Side-chain replacements in a minibinder directed at an SCP2 domain-containing protein

The surface that the binder covers on its target, an SCP2 domain-containing protein from Alphaproteobacteria, has two parts. One is a β-sheet with an exposed edge, and the other is a long helix carrying a stripe of nonpolar side chains bordered by charged ones. The 79-residue minibinder pairs its second strand with the sheet edge and lays its two helices along the target helix, with its second helix also reaching the face of the sheet.

Target sequence: MSDYQLAKRRFVEGVWEGILSPLRAGAAEPKIEVTHQGRAVTGITLTRDPAGTSWNLQVPIPAEVLGDGAQVFLISDAATGDVLESFAIMAGEALAEDLRAEVQLLRAELDTLKRAFRRHCLQTD

Starting binder sequence: MESFRAGPVDVIVLPGKGGSSEAIRAALREQAAEARRAFEELVKAPPKDREEYARRFREKYARFDSLIEVMEALIRRAQ

Predicted complex (target, then binder):
């Protein structure tokens, strides 16, 4: 379980910013990985707040993903594998209504996969 | 530019014309396929590799879940 929590600060000029705060004393230096489509996002920066124990995380978003439907980014603690935060960048809003039925079906598939994973973990443990 | 929360997902909506529903549909199907594939690989993994393949599945599941959360929130907002 990660020693850190991450909260969004802002999204400005193509950069997602967040504040990474320790949940307990003595936390080791954080190691953060951001992924998009399973690939590591490059150019992220993690800067310690000079006054304390928190860190400023900056995630630059490649310009080519802007305007390309829904793009999901996962921010993870690389040491524990925990997902600390996820964010999505959307171009406009009009598309969701004609996808309602498909989204409902895919939610059911998601739930089925979760149950299968839990069952598998119990059987192999 | 506006943002909102879709369950655990922070959503940033950029101004402009939306992307095509076909592109979003393709992305949804791809994420579902990747998560399903990751589970199939986990099931076949030798015991020594199970933790790594479980990590891979959790990552693909989180990505799929995040996209579904966003779509469900957008559908609710459109009503």
């Amino acid at each position: 379980m990660s020693d850190y929590q991450l909260a969004k600060r802002r999204f400005v000029e193509g950069v997602w910013e967040g504040i990474l705060s320790p949940l307990r004393a003595g936390a080791a230096e954080p190691k953060i990985e951001v992924t998009h489509q399973g690939r590591a996002v490059t150019g992220i920066t993690l800067t310690r707040d000079p006054a304390g124990t928190s860190w400023n995380l900056q995630v630059p978003i490649p310009a080519e993903v802007l305007g390309d439907g829904a793009q999901v980014f996962l921010i993870s603690d690389a040491a524990t594998g925990d997902v600390l935060e996820s964010f999505a960048i959307m171009a406009g809003e009009a598309l969701a209504e004609d996808l309602r039925a498909e989204v409902q079906l895919l939610r059911a598939e998601l739930d089925t996969l979760k149950r299968a994973f839990r069952r598998h973990c119990l059987q192999t443990d | 530019m506006e943002s909102f929360r879709a369950g655990p997902v922070d959503v940033i909506v950029l101004p402009g014309k939306g992307g095509s529903s076909e592109a979003i549909r393709a992305a949804l199907r791809e994420q579902a396929a990747e998560a399903r594939r990751a589970f199939e690989e986990l099931v076949k993994a030798p015991p020594k590799d199970r933790e790594e393949y479980a990590r891979r599945f959790r990552e693909k599941y989180a990505r799929f879940d995040s996209l579904i959360e966003v779509m469900e929130a957008l559908i609710r907002r459109a009503q």

All structures here are generated by a model, and the effects on binding are predicted from them, not measured. Each step makes one or two replacements in the binder and is compared with the template, meaning the best design up to that point.

Step 1. The replacements F39→A and I68→M alter two binder residues facing the target helix, where F39 lies against L113, A116, F117 and H120, and I68 against L106, R107 and L110. In essence, the pair pushes predicted binding downward. M68 keeps the isoleucine's partners and adds target V103, whereas A39 only grazes L113. Loss of the broad aromatic contact is the likeliest cause, although neither replacement is tested alone.

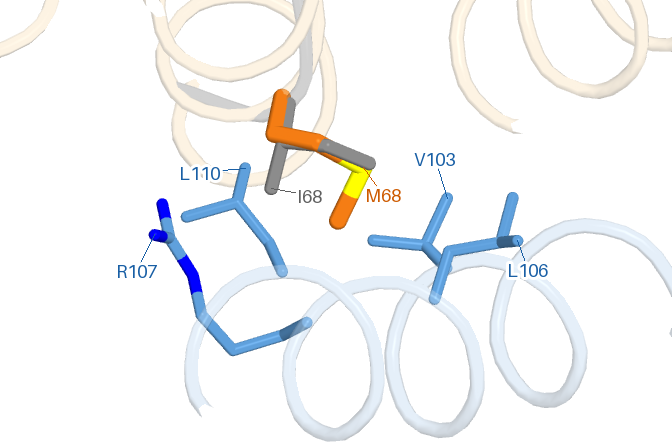
I68→M beside target V103, L106, R107 and L110, with the old side chain in gray, the new one in orange and target residues in blue. Each close-up shows one of several predicted models, with close polar atoms joined by dashes; only those that persist from model to model count as bonds in the text.

Step 2. A32→E changes a first-helix alanine that only brushes target L106 and E109, and I68→S revisits the isoleucine seated on L106, R107 and L110. The change seems to hurt modelled binding severely. E32 reaches L106 but brings its negative charge close to target E109, while S68 retains only R107. Charge repulsion and a small polar group on the leucine stripe could both contribute.

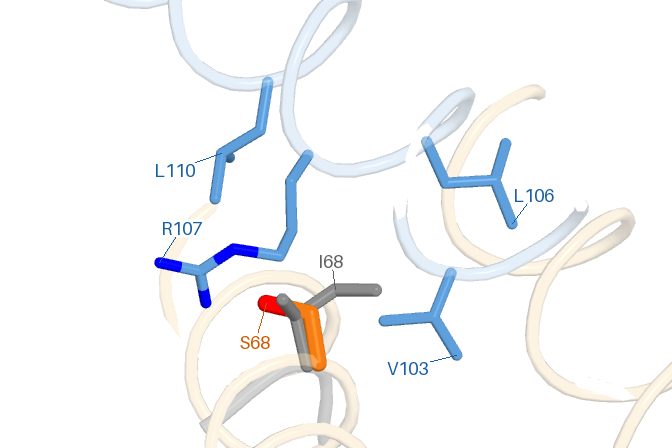
I68→S with target V103, L106, R107 and L110.

Step 3. S20→W replaces a loop serine that hardly meets target L95. Alongside it, R63→L replaces a second-helix arginine that hydrogen-bonds to target T35 and the V72 backbone and rests on H36, Q37, V72 and L74. Against this target, the variant is predicted to be a worse binder than the template. W20 spreads over G69, M90 and G92 to A94, but L63 keeps only its packing with V72 and L74. The added bulk may fail to repay the lost polar contacts, or may itself fit poorly.

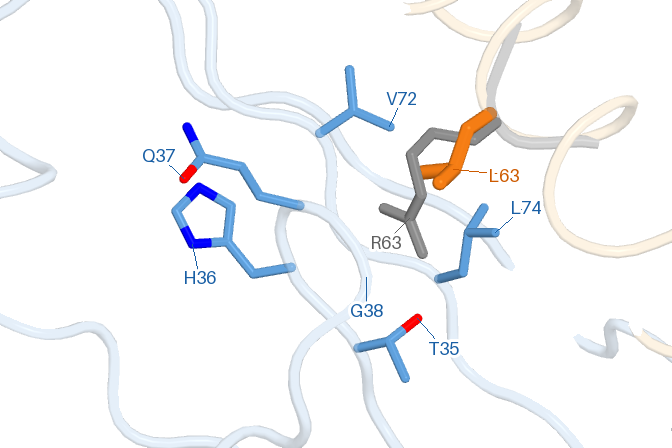
R63→L with target T35, H36, Q37, V72 and L74.

Step 4. P8→S falls in the loop between the binder's strands, at the margin of target E85 and S86. The replacement is expected to make the binder neither tighter nor looser than the template. Serine stays just as peripheral, which probably explains the indifference.

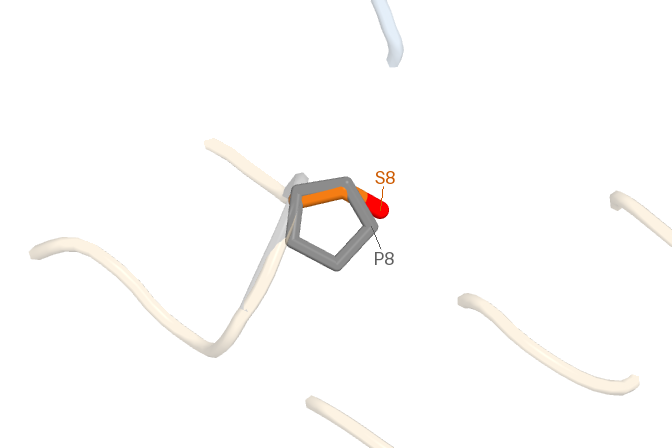
P8→S, with no target residue near enough to be drawn.

Step 5. E2→D shortens an acidic side chain on the binder's first strand, near the similarly charged target E93. Essentially, it moves computed binding in neither direction. The aspartate remains close to E93, so any repulsion presumably persists.

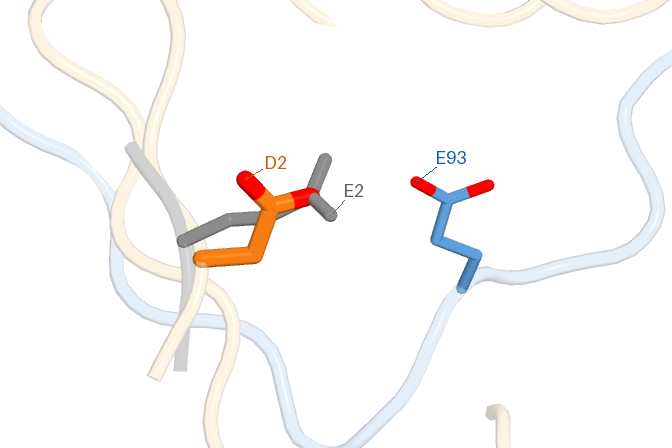
E2→D with target E93.

Step 6. D10→V is combined with R29→K. On the binder's pairing strand, D10 forms a salt bridge with target K8, hydrogen-bonds to W16 and touches F87; on the first helix, R29 forms a salt bridge with target E102. The change appears to harm predicted binding. V10 preserves the backbone hydrogen bonds to S86 and A88 and still touches K8, but has no polar group to offer, and K29 scarcely reaches E102. Either lost charge pair could be responsible on this evidence.

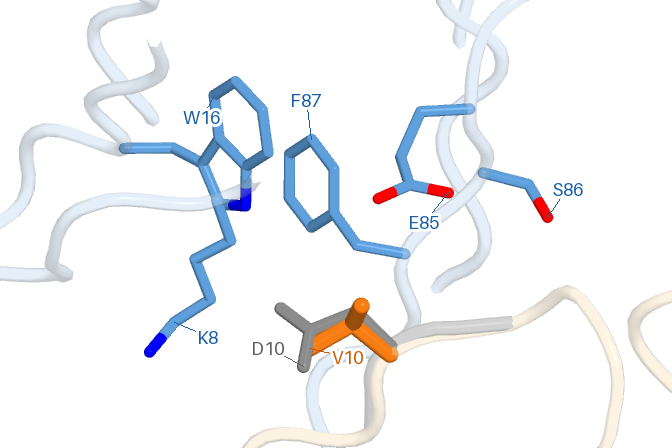
D10→V, made together with R29→K, near target K8, W16, S86 and F87.

Step 7. D10→V is now made alone, again removing the carboxylate that meets target K8 and W16. With respect to the target, this variant is modelled as a poorer binder than the template. Strand pairing survives, but the salt bridge, the W16 hydrogen bond and the F87 contact do not. This replacement is therefore sufficient for a predicted loss. Valine generally suits a strand, but this site seems to prefer a side chain that complements the target's lysine.

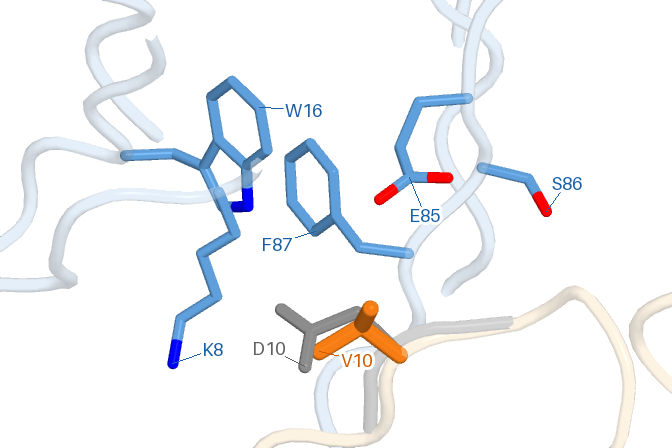
D10→V alone, near target K8, W16, S86 and F87.

Step 8. V13→F enlarges a strand residue lying on target M90 and G92, while F64→A removes a second-helix ring lying on L106 and L110. Together they likely make the binder looser than the template, according to the prediction. F13 touches only M90, and A64 only L110. Thinner cover of the leucine stripe is a plausible cause, though the larger strand residue may share the blame.

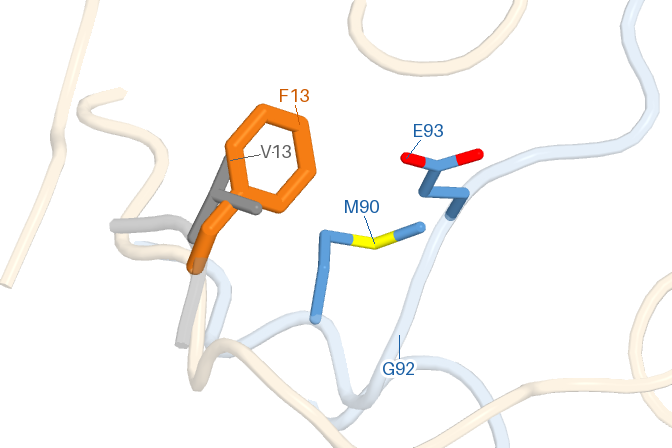
V13→F with target M90, G92 and E93.

Step 9. Y61→L exchanges a second-helix tyrosine that rests on target L110 and K114. On balance, it leaves predicted binding where it is. Leucine keeps both partners, suggesting that the ring and hydroxyl are dispensable. Nearby, binder D65 switches its salt bridge from target R107 to K114.

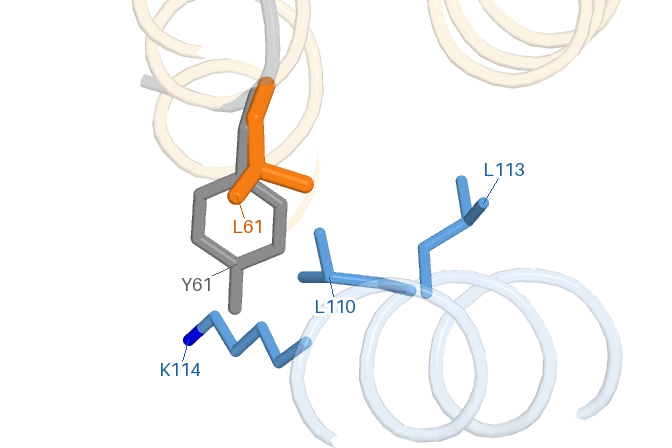
Y61→L with target L110, L113 and K114.

Step 10. Y61→D alters the same neighbour of target L110 and K114, and L74→W enlarges a binder leucine that touches target M90. The change seems to do nothing appreciable to computed binding. D61 trades packing for a salt bridge with K114, and W74 adds target L95 to M90. Each may be tolerated, or a gain at one site may offset a loss at the other.

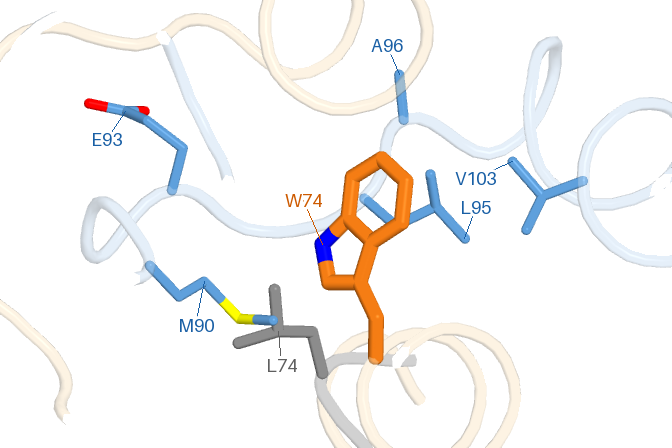
Binder L74→W with target M90, E93, L95, A96 and V103.

Step 11. I24→L moves the branch point of a first-helix side chain that contacts target G69, L95 and L99, near the start of the target helix. For this target, the variant is predicted to be a better binder than the template, and it becomes the new template. L24 lies on A94 and L99, and binder V11, V13 and S21 gain contacts with target M90, E93 and L99, respectively. Since size and polarity barely change, leucine's shape probably lets the surrounding region settle more closely.

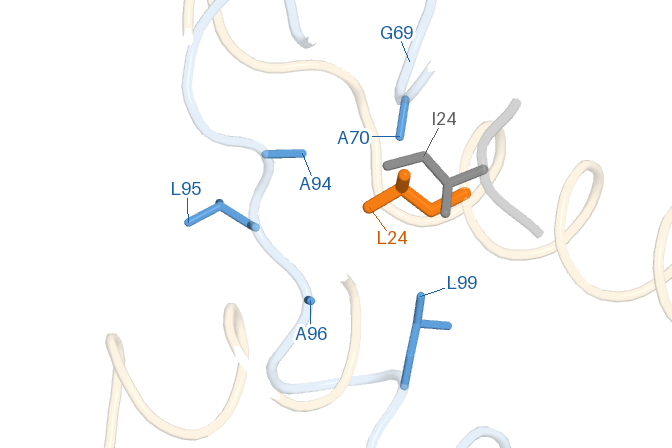
I24→L with target G69, A94, L95 and L99.

Step 12. On the template carrying L24, E59→F replaces a second-helix glutamate that hydrogen-bonds to target T35. The replacement is expected to make the binder looser than the template. F59 lies against target T35 and L74, but both its own position and binder R63 lose their hydrogen bonds to T35. The new nonpolar contact may not cover that cost in this particular template.

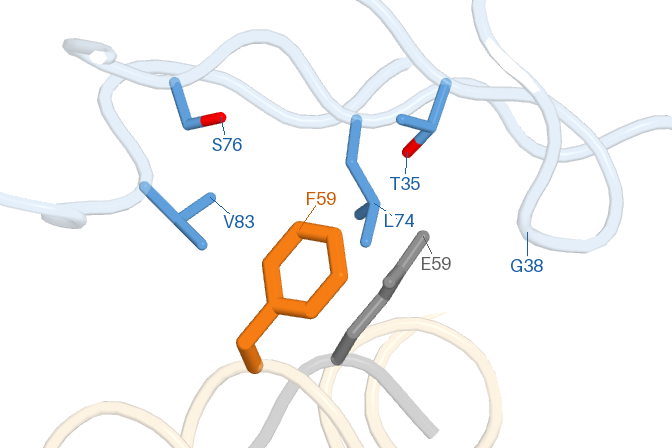
E59→F with target T35, L74, S76 and V83.

Step 13. R25→K and R36→K exchange two first-helix arginines. R25 touches target L99 and pairs with E102, and R36 pairs with E109. Overall, the two replacements shift modelled binding neither up nor down. K36 keeps its salt bridge, while K25 turns to target D98 and the L95 backbone and still touches L99. This acidic flank apparently accepts either positive side chain.

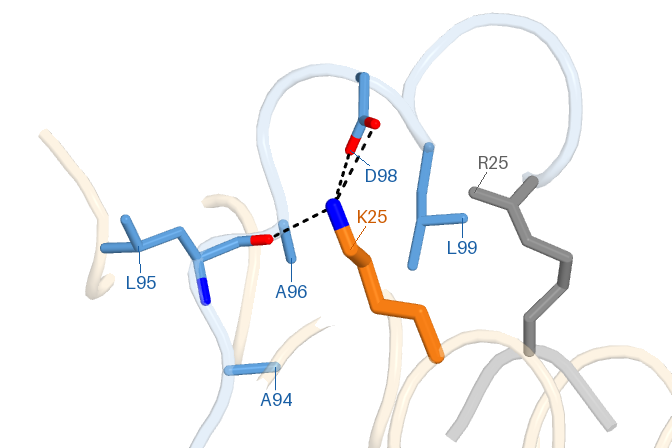
R25→K with target L95, D98 and L99, the old binder being superimposed on the new pose.

Step 14. R29→M removes the binder charge paired with target E102, and D65→E lengthens a second-helix residue that pairs with target R107 and touches L110. The change seems to help predicted binding, and both replacements join L24 in the template. M29 only skims L106, and E65 keeps L110 without the salt bridge. Elsewhere, binder V9 and E72 gain contacts with target S86 and V103, respectively, and R63 gains a hydrogen bond to the T35 backbone. Contacts at the replaced sites do not explain the improvement, and neither replacement can be credited alone.

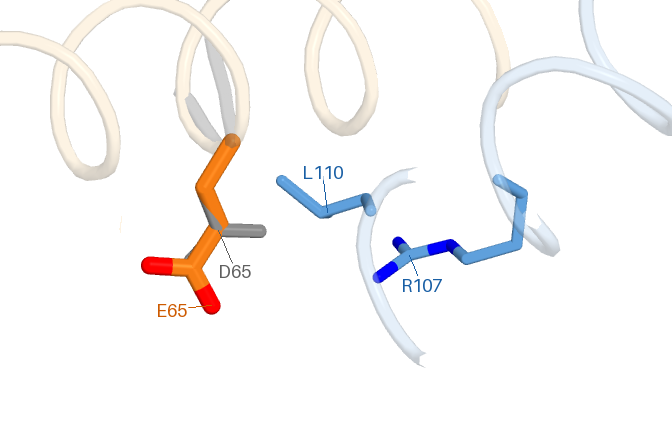
D65→E with target R107 and L110.

Step 15. L28→F enlarges a first-helix leucine that sits on target L106. Toward the target, the variant is computed to be a weaker binder than the template. The ring reaches L99, E102 and V103 as well as L106, but binder V9, E72 and R77 lose their packing with target S86, V103 and E93, respectively. It may act as a wedge, gaining local contact at the expense of the wider fit.

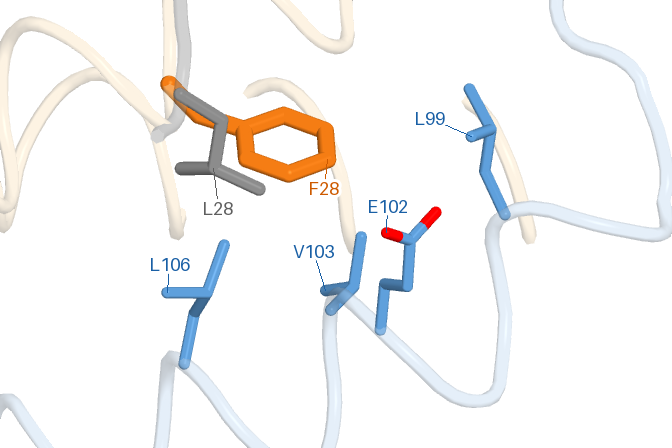
L28→F with target L99, E102, V103 and L106.

Step 16. R50→L and E69→Y both lie on the binder's second helix, where R50 touches target T124 and E69 forms a salt bridge with R107. In the model, they make the binder neither tighter nor looser than the template. L50 barely reaches H120 and T124, and Y69 barely reaches R107. The original contacts appear to matter little, perhaps because T124 is peripheral and binder E72 also pairs with R107.

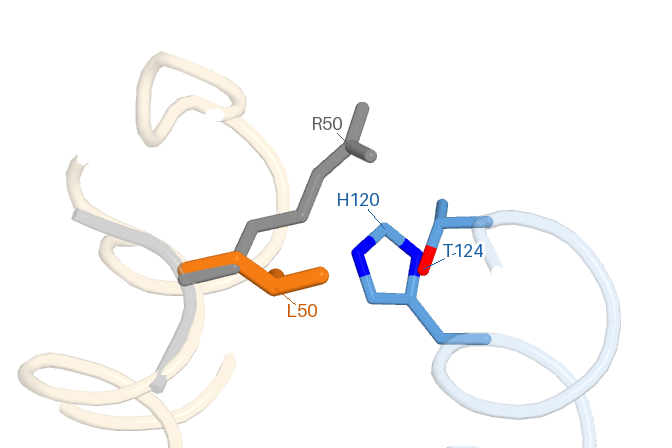
R50→L with target H120 and T124.

Step 17. L14→F alters a strand residue that lies on target I89 and bonds through its backbone to M90 and G92, while F64→M replaces the ring on target L106 and L110. In effect, the pair leaves predicted binding level. F14 keeps the leucine's contacts and adds target F11 and L66, and M64 holds both leucines. Unlike the earlier alanine, methionine seems large enough to stand in for the ring, although opposing effects cannot be excluded.

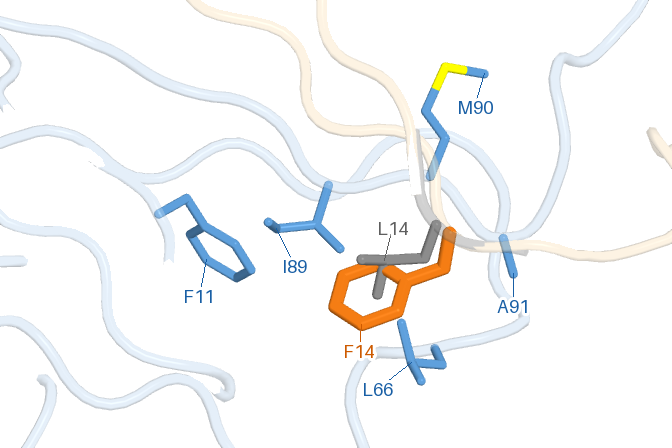
L14→F with target F11, L66, I89 and M90.

Step 18. E59→F is repeated on the template that now includes M29 and E65, in which E59 still hydrogen-bonds to target T35. Here the change seems to make no real difference to computed binding. The ring lies on target S76 and V83, instead of T35 and L74 as in step 12. The hydrogen bonds to T35 are again lost, so their loss alone cannot explain the earlier result. The effect probably depends on the surrounding sequence and where the ring settles.

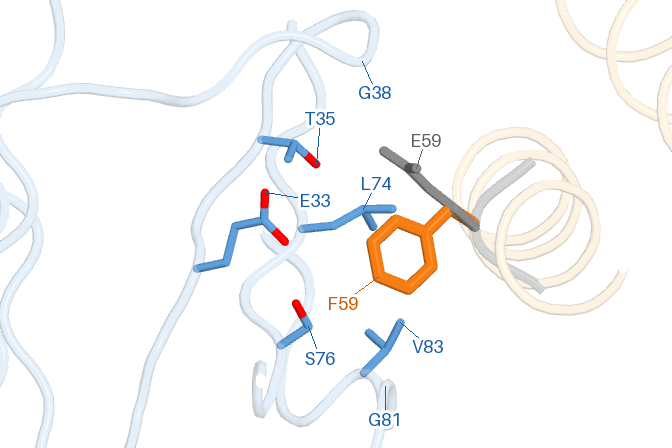
E59→F in the later template, with target T35, L74, S76 and V83.

The best design overall is that of step 14, which carries I24→L, R29→M and D65→E. It is predicted to bind far better than the starting design, and its interface is modelled with confidence.

Final binder sequence: MESFRAGPVDVIVLPGKGGSSEALRAALMEQAAEARRAFEELVKAPPKDREEYARRFREKYARFESLIEVMEALIRRAQ

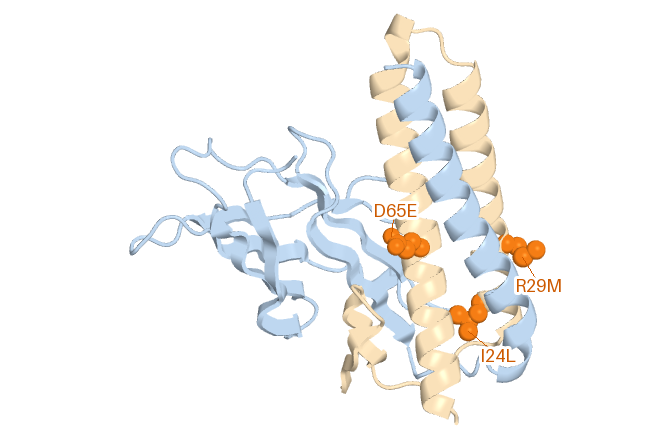
The final complex, with the target in pale blue, the binder in pale orange and the side chains that differ from the start as orange spheres.

Taken together, the predictions favor a binder that both extends the target's sheet and covers its helical stripe. At the sheet, binder positions 10, 12 and 14 supply backbone pairing, with aspartate preferred over valine at 10, opposite target K8. Along the helix, substantial nonpolar side chains appear to be wanted at binder positions 39, 64 and 68, and arginine appears to suit position 63 beside target T35 to Q37, although these inferences rest on paired replacements. Leucine is favored over isoleucine at 24 and over phenylalanine at 28, and methionine at 29 with glutamate at 65 is favored as a pair.

Binder positions 2, 8 and 61 allow some latitude, as do 50 and 69 when changed together, and lysines serve about as well as arginines at 25 and 36. The predictions argue against small or polar residues in place of the main nonpolar contacts, probably against an added acid beside target E109, and against assuming that a larger ring with more neighbours will improve the fit.